# Minibinder against a TseB-like domain: the interface, mutation by mutation

The target is the cell wall elongation regulator TseB-like domain-containing protein from Dellaglioa.

Target sequence: MVTAEKEAVTIAKKYANLDKESEFYRYNRDATYFTVAGTTKANKKIYVIVAQKGGKVKVLTQANGKSKNDILTYIWDKKSPSKILNIGLGIYNDVPAWEVSYLNKKKELSYETIQFSDGKVLKSVENI

Starting binder, the first template: NEKEEKKEILKELKKLKKKLKKPFEEVKDYLFKEMRKAEKRYDKNKNSPIAKHLAGKLKVLHYALNGVEISYDKIMDLAEDAIEEASQ

In silico complex, binder last:
Amino acid sequence: MVTAEKEAVTIAKKYANLDKESEFYRYNRDATYFTVAGTTKANKKIYVIVAQKGGKVKVLTQANGKSKNDILTYIWDKKSPSKILNIGLGIYNDVPAWEVSYLNKKKELSYETIQFSDGKVLKSVENI
Amino acid sequence: NEKEEKKEILKELKKLKKKLKKPFEEVKDYLFKEMRKAEKRYDKNKNSPIAKHLAGKLKVLHYALNGVEISYDKIMDLAEDAIEEASQ
């Protein structure tokens, strides 16, 4: 993962005006995306979504949608998981989306795809 | 000579790292396709007696995707560490 993170940061700095990286996420649902969270030189908070195939870049302003913490709060409050397995930000059916996978109290696998812009649940598979 | 052997090993490591990408991409593409099909089938049948069996298939595919990605990450990290060492 260190190599994937370094490559994504390099792309984000070169193509997306990223200055300082702070977090790194992997999305692996219907394609693989790597996302770097950070700031521009103007201190604008961004997410830089990098497609593993082709290296295409999408830049989001963090304030225009739900944060990682917003998604985790929703999952803890509404799903009462025993363990969060992964959270990543990628592109689902052409829209930016968070994907969170978790175990419920019975250790059953669950995952949700949640629209970045407004928190709408786009896909949900629970208790499998 | 030791210097020339180090250069050859460095070339081999870079080539190996590069050549491993495509097979892993192909496996992931297959699993992504199967996951999409399985999710669609599960959605259509979630109220059916077969929903439990379809959920089992989804679980296998989810952990297969995750396992392939974790393995790929580790392999690429090991290759990069070896390349860095050989470059010294």

Every statement about binding here is inferred from predicted structures; nothing has been measured.

## Helix 2 and the loop at 69

The first step combines M35W and E69T. On the binder's helix 2, M35 only grazes the target's R29 and Y111. In the loop before helix 4, E69 packs against the target's R26 and N28. The pair is far inferior to the template by the score, so the template stays. W35 does pack on R29 and Y111, and T69 adds a hydrogen bond to N28. The gained contacts don't explain the drop, and the two mutations can't be separated.

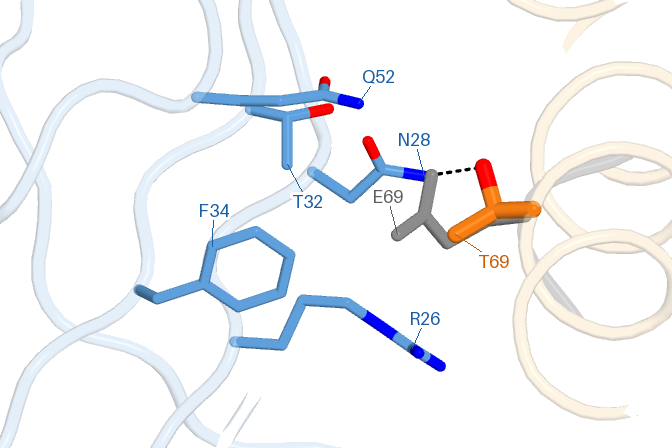
Close-up of E69T near the target's R26, N28, T32, F34 and Q52, with the old side chain gray, the new one orange and the target's residues blue. The close-ups each come from a single predicted structure, whose polar contacts are dashed; the discussion ignores those that don't recur across predictions.

Next comes E69D alone, which keeps the negative charge on a shorter side chain. By the score it is level with the template, which is kept. D69 forms a salt bridge with the target's R26 and a hydrogen bond to N28, but no longer packs on N28. Keeping the charge probably explains why so little changes.

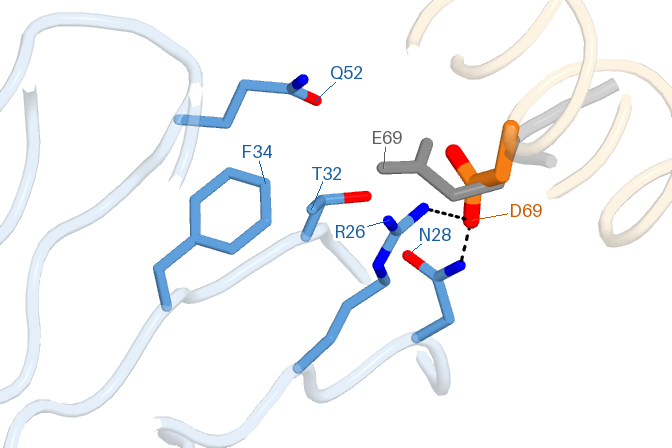
Close-up of E69D near the target's R26, N28, T32, F34 and Q52.

## The polar start of helix 2

K28E reverses a charge. The template's K28 hydrogen-bonds to the target's T32 and Q52. The mutant is less likely to bind, by the model, and is dropped. E28 sits near the same two residues without a firm contact to either, so the lost hydrogen bonds are the likely reason.

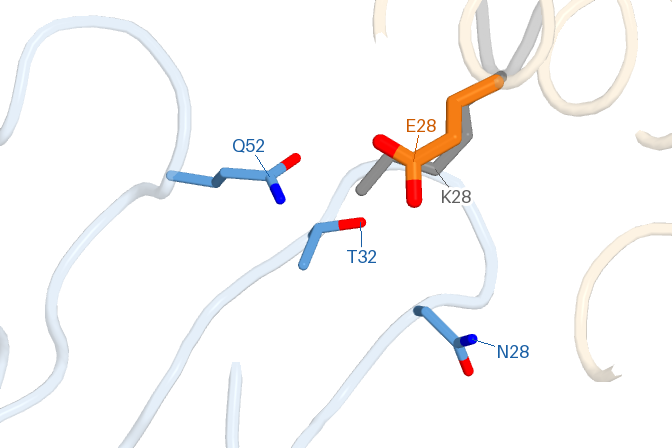
Close-up of K28E near the target's N28, T32 and Q52.

The next step makes three changes along the same helix: K28D, D29S and E39A. Besides the K28 contacts, these touch D29, which has a salt bridge with the target's K53, and E39, which hydrogen-bonds to and packs on Y111. By the score the triple mutant is far inferior, and the template stays. The model can't place it reliably, so there are no new contacts to read. Losing several polar partners at once is a plausible cause, though no single mutation can be blamed.

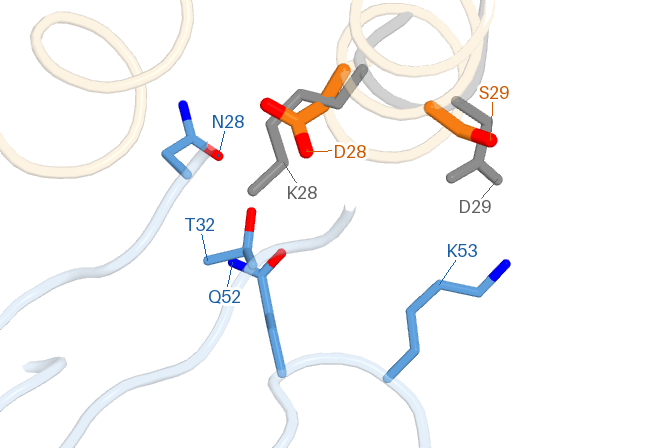
Close-up of K28D and D29S, laid onto the earlier design's pose, near the target's N28, T32, Q52 and K53.

## Helix 3, and the aromatic at 32

A55D and Y63F both fall on helix 3. A55 packs on the target's I128, while Y63 lies loosely near L85, L103 and L109. Together they are far less likely to bind, by the model, and aren't carried forward. The predicted pose is again unreliable. A charge placed against greasy I128 is the likelier problem, but that remains an inference because Y63F came along with it.

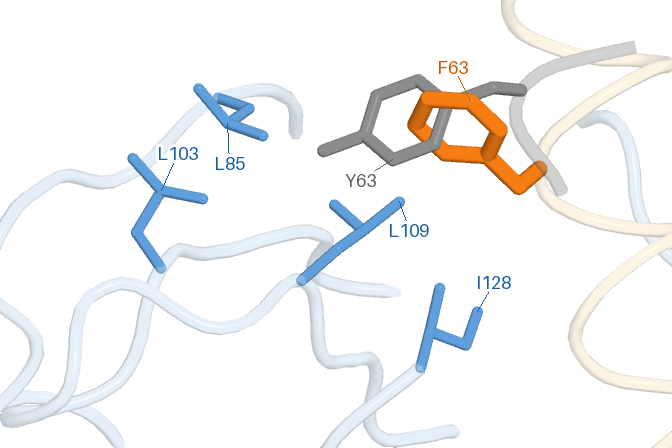
Close-up of Y63F near the target's L85, L103, L109 and I128.

F32Y and I70F come next. F32, on helix 2, packs on the target's N28, R29, D30 and A31; I70, in the loop, has only a marginal contact with R26. The double mutant is inferior by the score, and the template holds. Y32 gains hydrogen bonds to N28 and to T32, but stops packing on N28 and R29, and K28 loses its hydrogen bond to T32. F70 finds no lasting partner. The new polar contacts may not repay the lost packing.

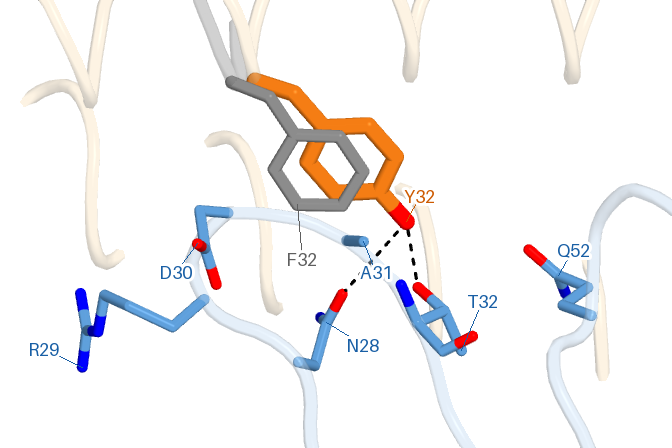
Close-up of F32Y near the target's N28, R29, D30, A31, T32 and Q52.

## Position 35, beside the target's R29

M35R replaces a flexible nonpolar side chain with a long, positively charged one, next to a target arginine. The mutant is more likely to bind, by the model, and becomes the new template. R35 hydrogen-bonds to the backbone of N28 and R29 even though its charge lies close to R29's. Those hydrogen bonds seem to outweigh the repulsion.

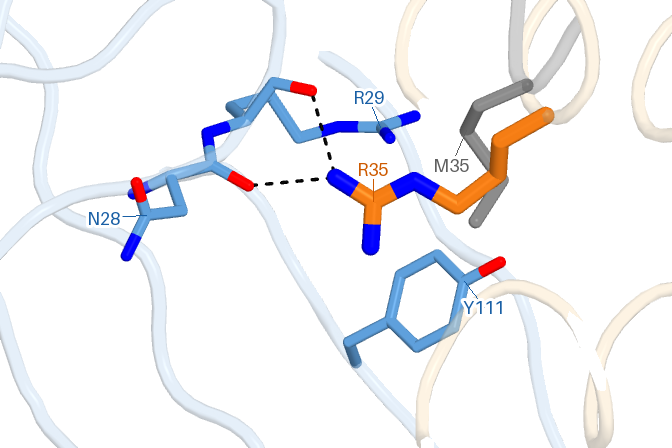
Close-up of M35R near the target's N28, R29 and Y111.

R35Q then tests the same position with a shorter, neutral side chain. It is inferior by the score, so R35 stays. Q35 relieves the like-charge contact but also gives up both backbone hydrogen bonds, keeping only a faint contact with Y111. It is probably too short to do the arginine's job.

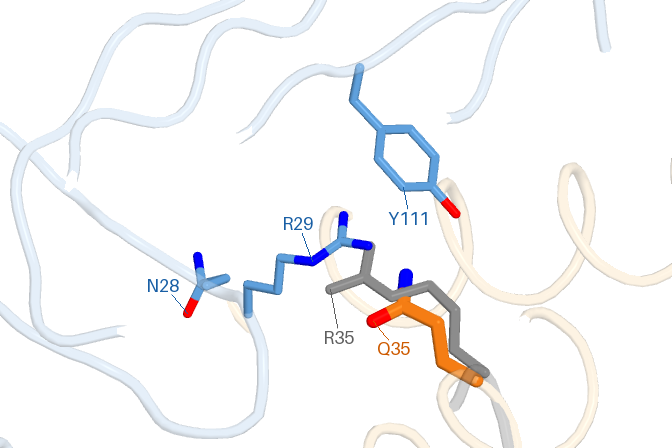
Close-up of R35Q near the target's N28, R29 and Y111.

## Position 32 again, then the loop and helix 4

F32L swaps an aromatic ring for a smaller aliphatic side chain. In this template F32 still packs on the target's N28, R29, D30 and A31. Alone, the mutation is far less likely to bind, by the model, and the template is unchanged. L32 keeps its packing on N28 and A31 but loses R29 and D30, which fits a smaller side chain covering less surface.

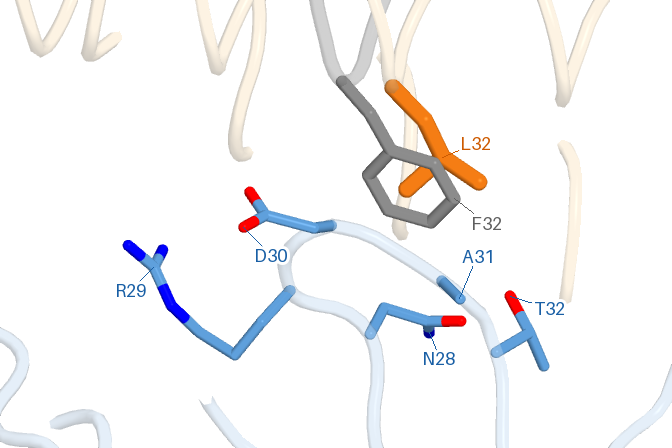
Close-up of F32L near the target's N28, R29, D30, A31 and T32.

E69H and D77F arrive together. E69 now has a salt bridge with the target's R26 and a hydrogen bond to N28; D77, on helix 4, hydrogen-bonds to T3 and to the backbone of M1 and T3. By the score the pair is far inferior, and it is dropped. H69 hydrogen-bonds to R26 and packs on N28 and F34, while F77 packs only on V2. Trading two acids for aromatics costs the salt bridge and D77's hydrogen bonds, a likely reason for the pair's result.

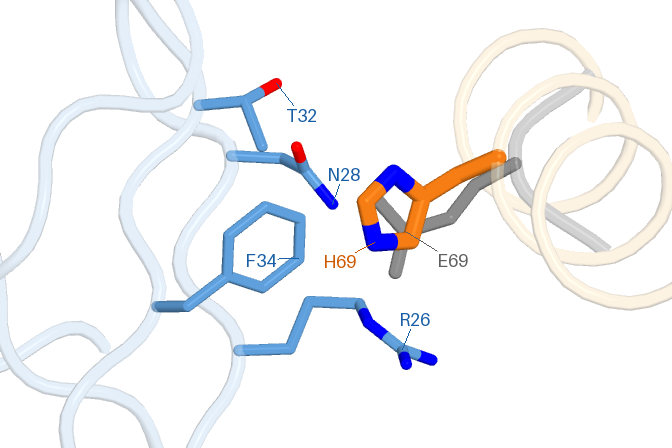
Close-up of E69H near the target's R26, N28, T32 and F34.

## Helix 3 against the target's strands

H62F puts a nonpolar ring where H62 packs on the target's L109. The result is a tie with the template by the score, and the template is kept. F62 packs more widely, on L85, S101, L109 and Y111. Elsewhere, R35 exchanges its hydrogen bond to the backbone of R29 for a salt bridge with E99, and E69 loses N28. These gains and losses may roughly cancel.

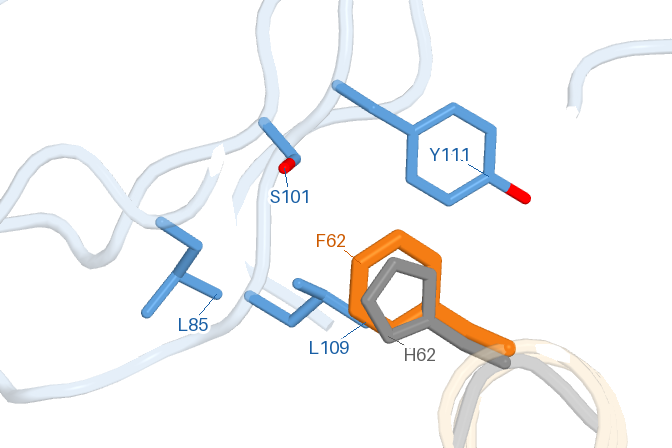
Close-up of H62F near the target's L85, S101, L109 and Y111.

D29F and L58Q hit two established contacts: D29's salt bridge with the target's K53 and L58's packing on I128. The double mutant is far less likely to bind, by the model, and the template remains. Its pose can't be trusted. One mutation removes a charge partner and the other sets a polar group against a nonpolar residue; either could be responsible.

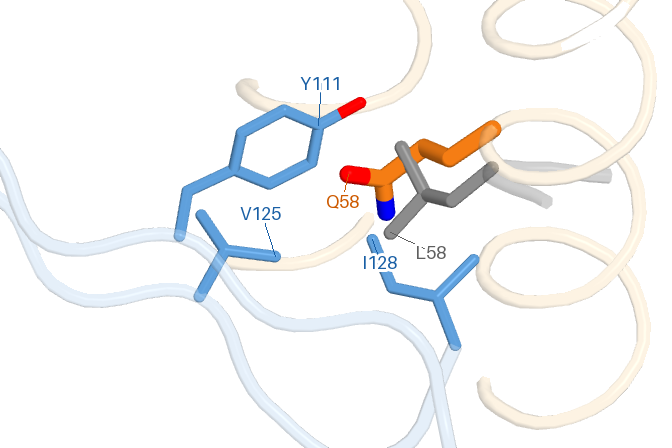
Close-up of L58Q near the target's Y111, V125 and I128.

## The turn at 68 and the face at 63

V68G trims a loop residue that has no lasting contact with the target. The mutant is superior by the score and becomes the template. G68 itself only brushes N86. Around it, K28 regains Q52 and R35 pairs with E99, but L58 loses its packing on I128. The contacts shift both ways and don't settle why this helps.

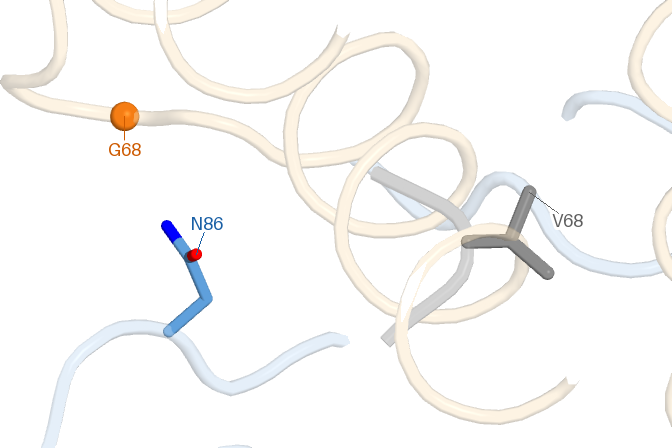
Close-up of V68G near the target's N86, with the old binder laid onto the new pose.

Y63I and K74E follow. Y63 now packs on the target's L85 and L109, whereas K74, on helix 4, touches nothing steadily. The pair is more likely to bind, by the model, and is carried forward. I63 packs on the same two leucines, which suits a nonpolar side chain, and E74 still has no target contact. L58 also packs on I128 again. Which mutation matters is not resolved.

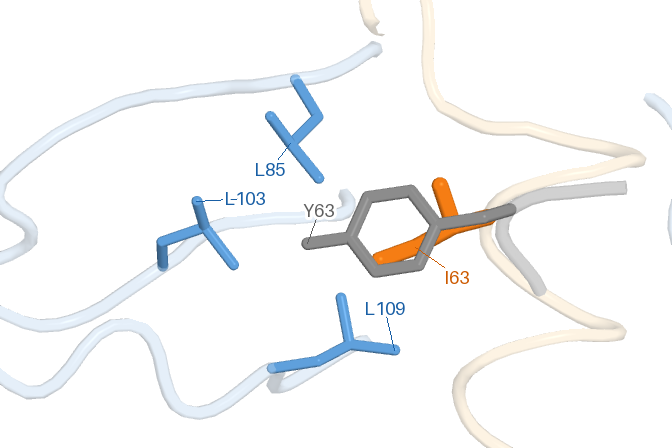
Close-up of Y63I near the target's L85, L103 and L109.

## The contacts around I128 and K123

D43A and L58E change a salt bridge with the target's K123 and, once more, the packing on I128. By the score this pair is far inferior, and the template stands. No reliable pose emerges. Losing D43's charge and placing a new one beside I128 are both plausible causes.

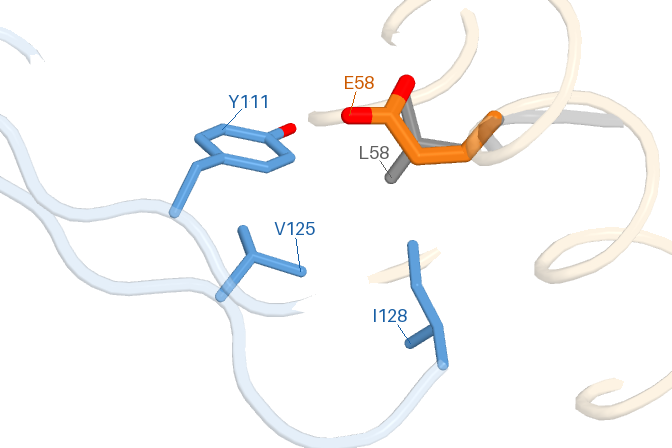
Close-up of L58E, laid onto the earlier design's pose, near the target's Y111, V125 and I128.

A55I and L58F enlarge two nonpolar side chains that both pack on I128. Together they are far less likely to bind, by the model, and are not kept. I55 still packs on I128, and F58 reaches Y111 as well. However, K28 loses T32, D29 loses K53, and R35 loses the backbone of R29. The added bulk may disturb the polar contacts of helix 2.

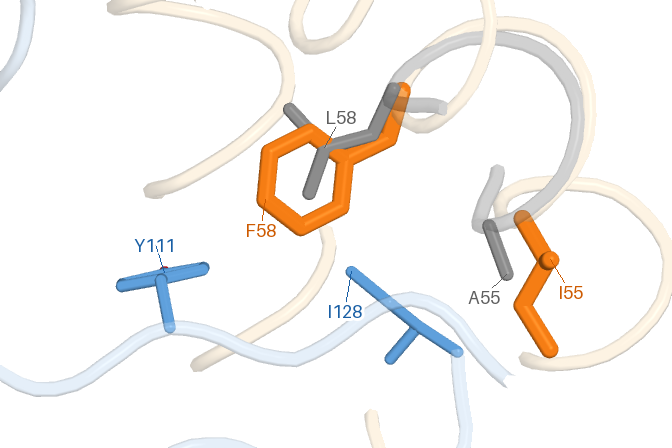
Close-up of L58F and A55I near the target's Y111 and I128, with the old binder laid onto the new pose.

## Helix 2 along N28 to T32

This step joins F32L, R36S and E69D. F32 packs on the target's N28 through T32, R36 is loosely near D30, and E69 barely meets L85. The triple mutant is superior by the score and replaces the template. L32 packs on N28 and A31, S36 hydrogen-bonds to D30 and to the backbone of R29, and D69 has no steady contact. R35 gives up its contacts with D30 and the backbone of R29. S36's new hydrogen bonds may compensate for the smaller L32, but the three mutations aren't separated.

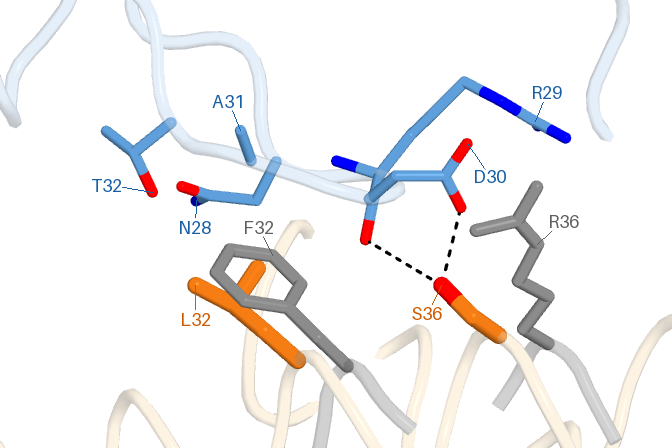
Close-up of F32L and R36S near the target's N28, R29, D30, A31 and T32.

## The complete design

That triple mutant is the overall best, far superior to the starting design by the score and with a confidently predicted interface.

Final binder sequence: NEKEEKKEILKELKKLKKKLKKPFEEVKDYLLKERSKAEKRYDKNKNSPIAKHLAGKLKVLHIALNGGDISYDEIMDLAEDAIEEASQ

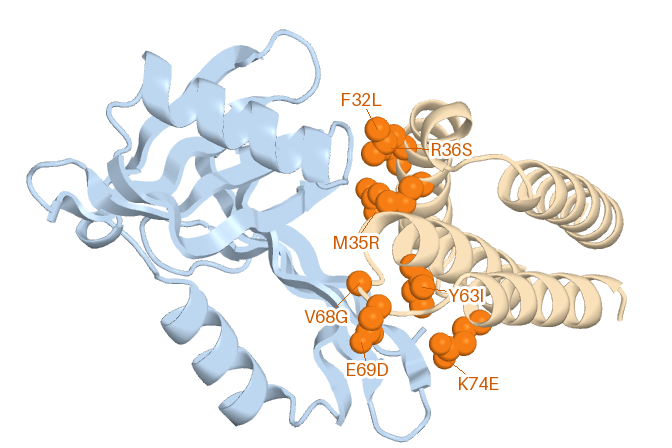
The whole final complex, target pale blue and binder pale orange, with side chains that differ from the start shown as orange spheres.

## What this target wants from a binder

The predictions favor a helix 2 lined with polar and charged side chains. K28 serves T32 and Q52, and its reversal to glutamate is worse on its own. D29 and D43 offer negative charge to K53 and K123, while E39 meets R29 and Y111; replacing any of these was tried only in combinations, all of them far worse. At 35, a long side chain that can hydrogen-bond is favored: arginine beats both methionine and glutamine, despite the nearby R29.

Helix 3 wants modest nonpolar side chains. A55 and L58 pack on I128, and the combinations that put polar, charged or bulkier groups there all fare far worse. Isoleucine at 63 suits L85 and L109, though it arrived with K74E. Position 62 tolerates histidine or phenylalanine. K59 adds hydrogen bonds to the backbone of K107 and I128.

Position 32 depends on context: leucine is far worse alone in an earlier template, yet part of the best design alongside S36 and D69. At 69, aspartate matches glutamate when tested alone. Glycine at 68 is favored for reasons the contacts don't show.

What to avoid, then, is charge against I128, extra bulk at 55 and 58 together, and the loss of helix 2's charged partners. It also pays to retest a mutation when its surroundings change.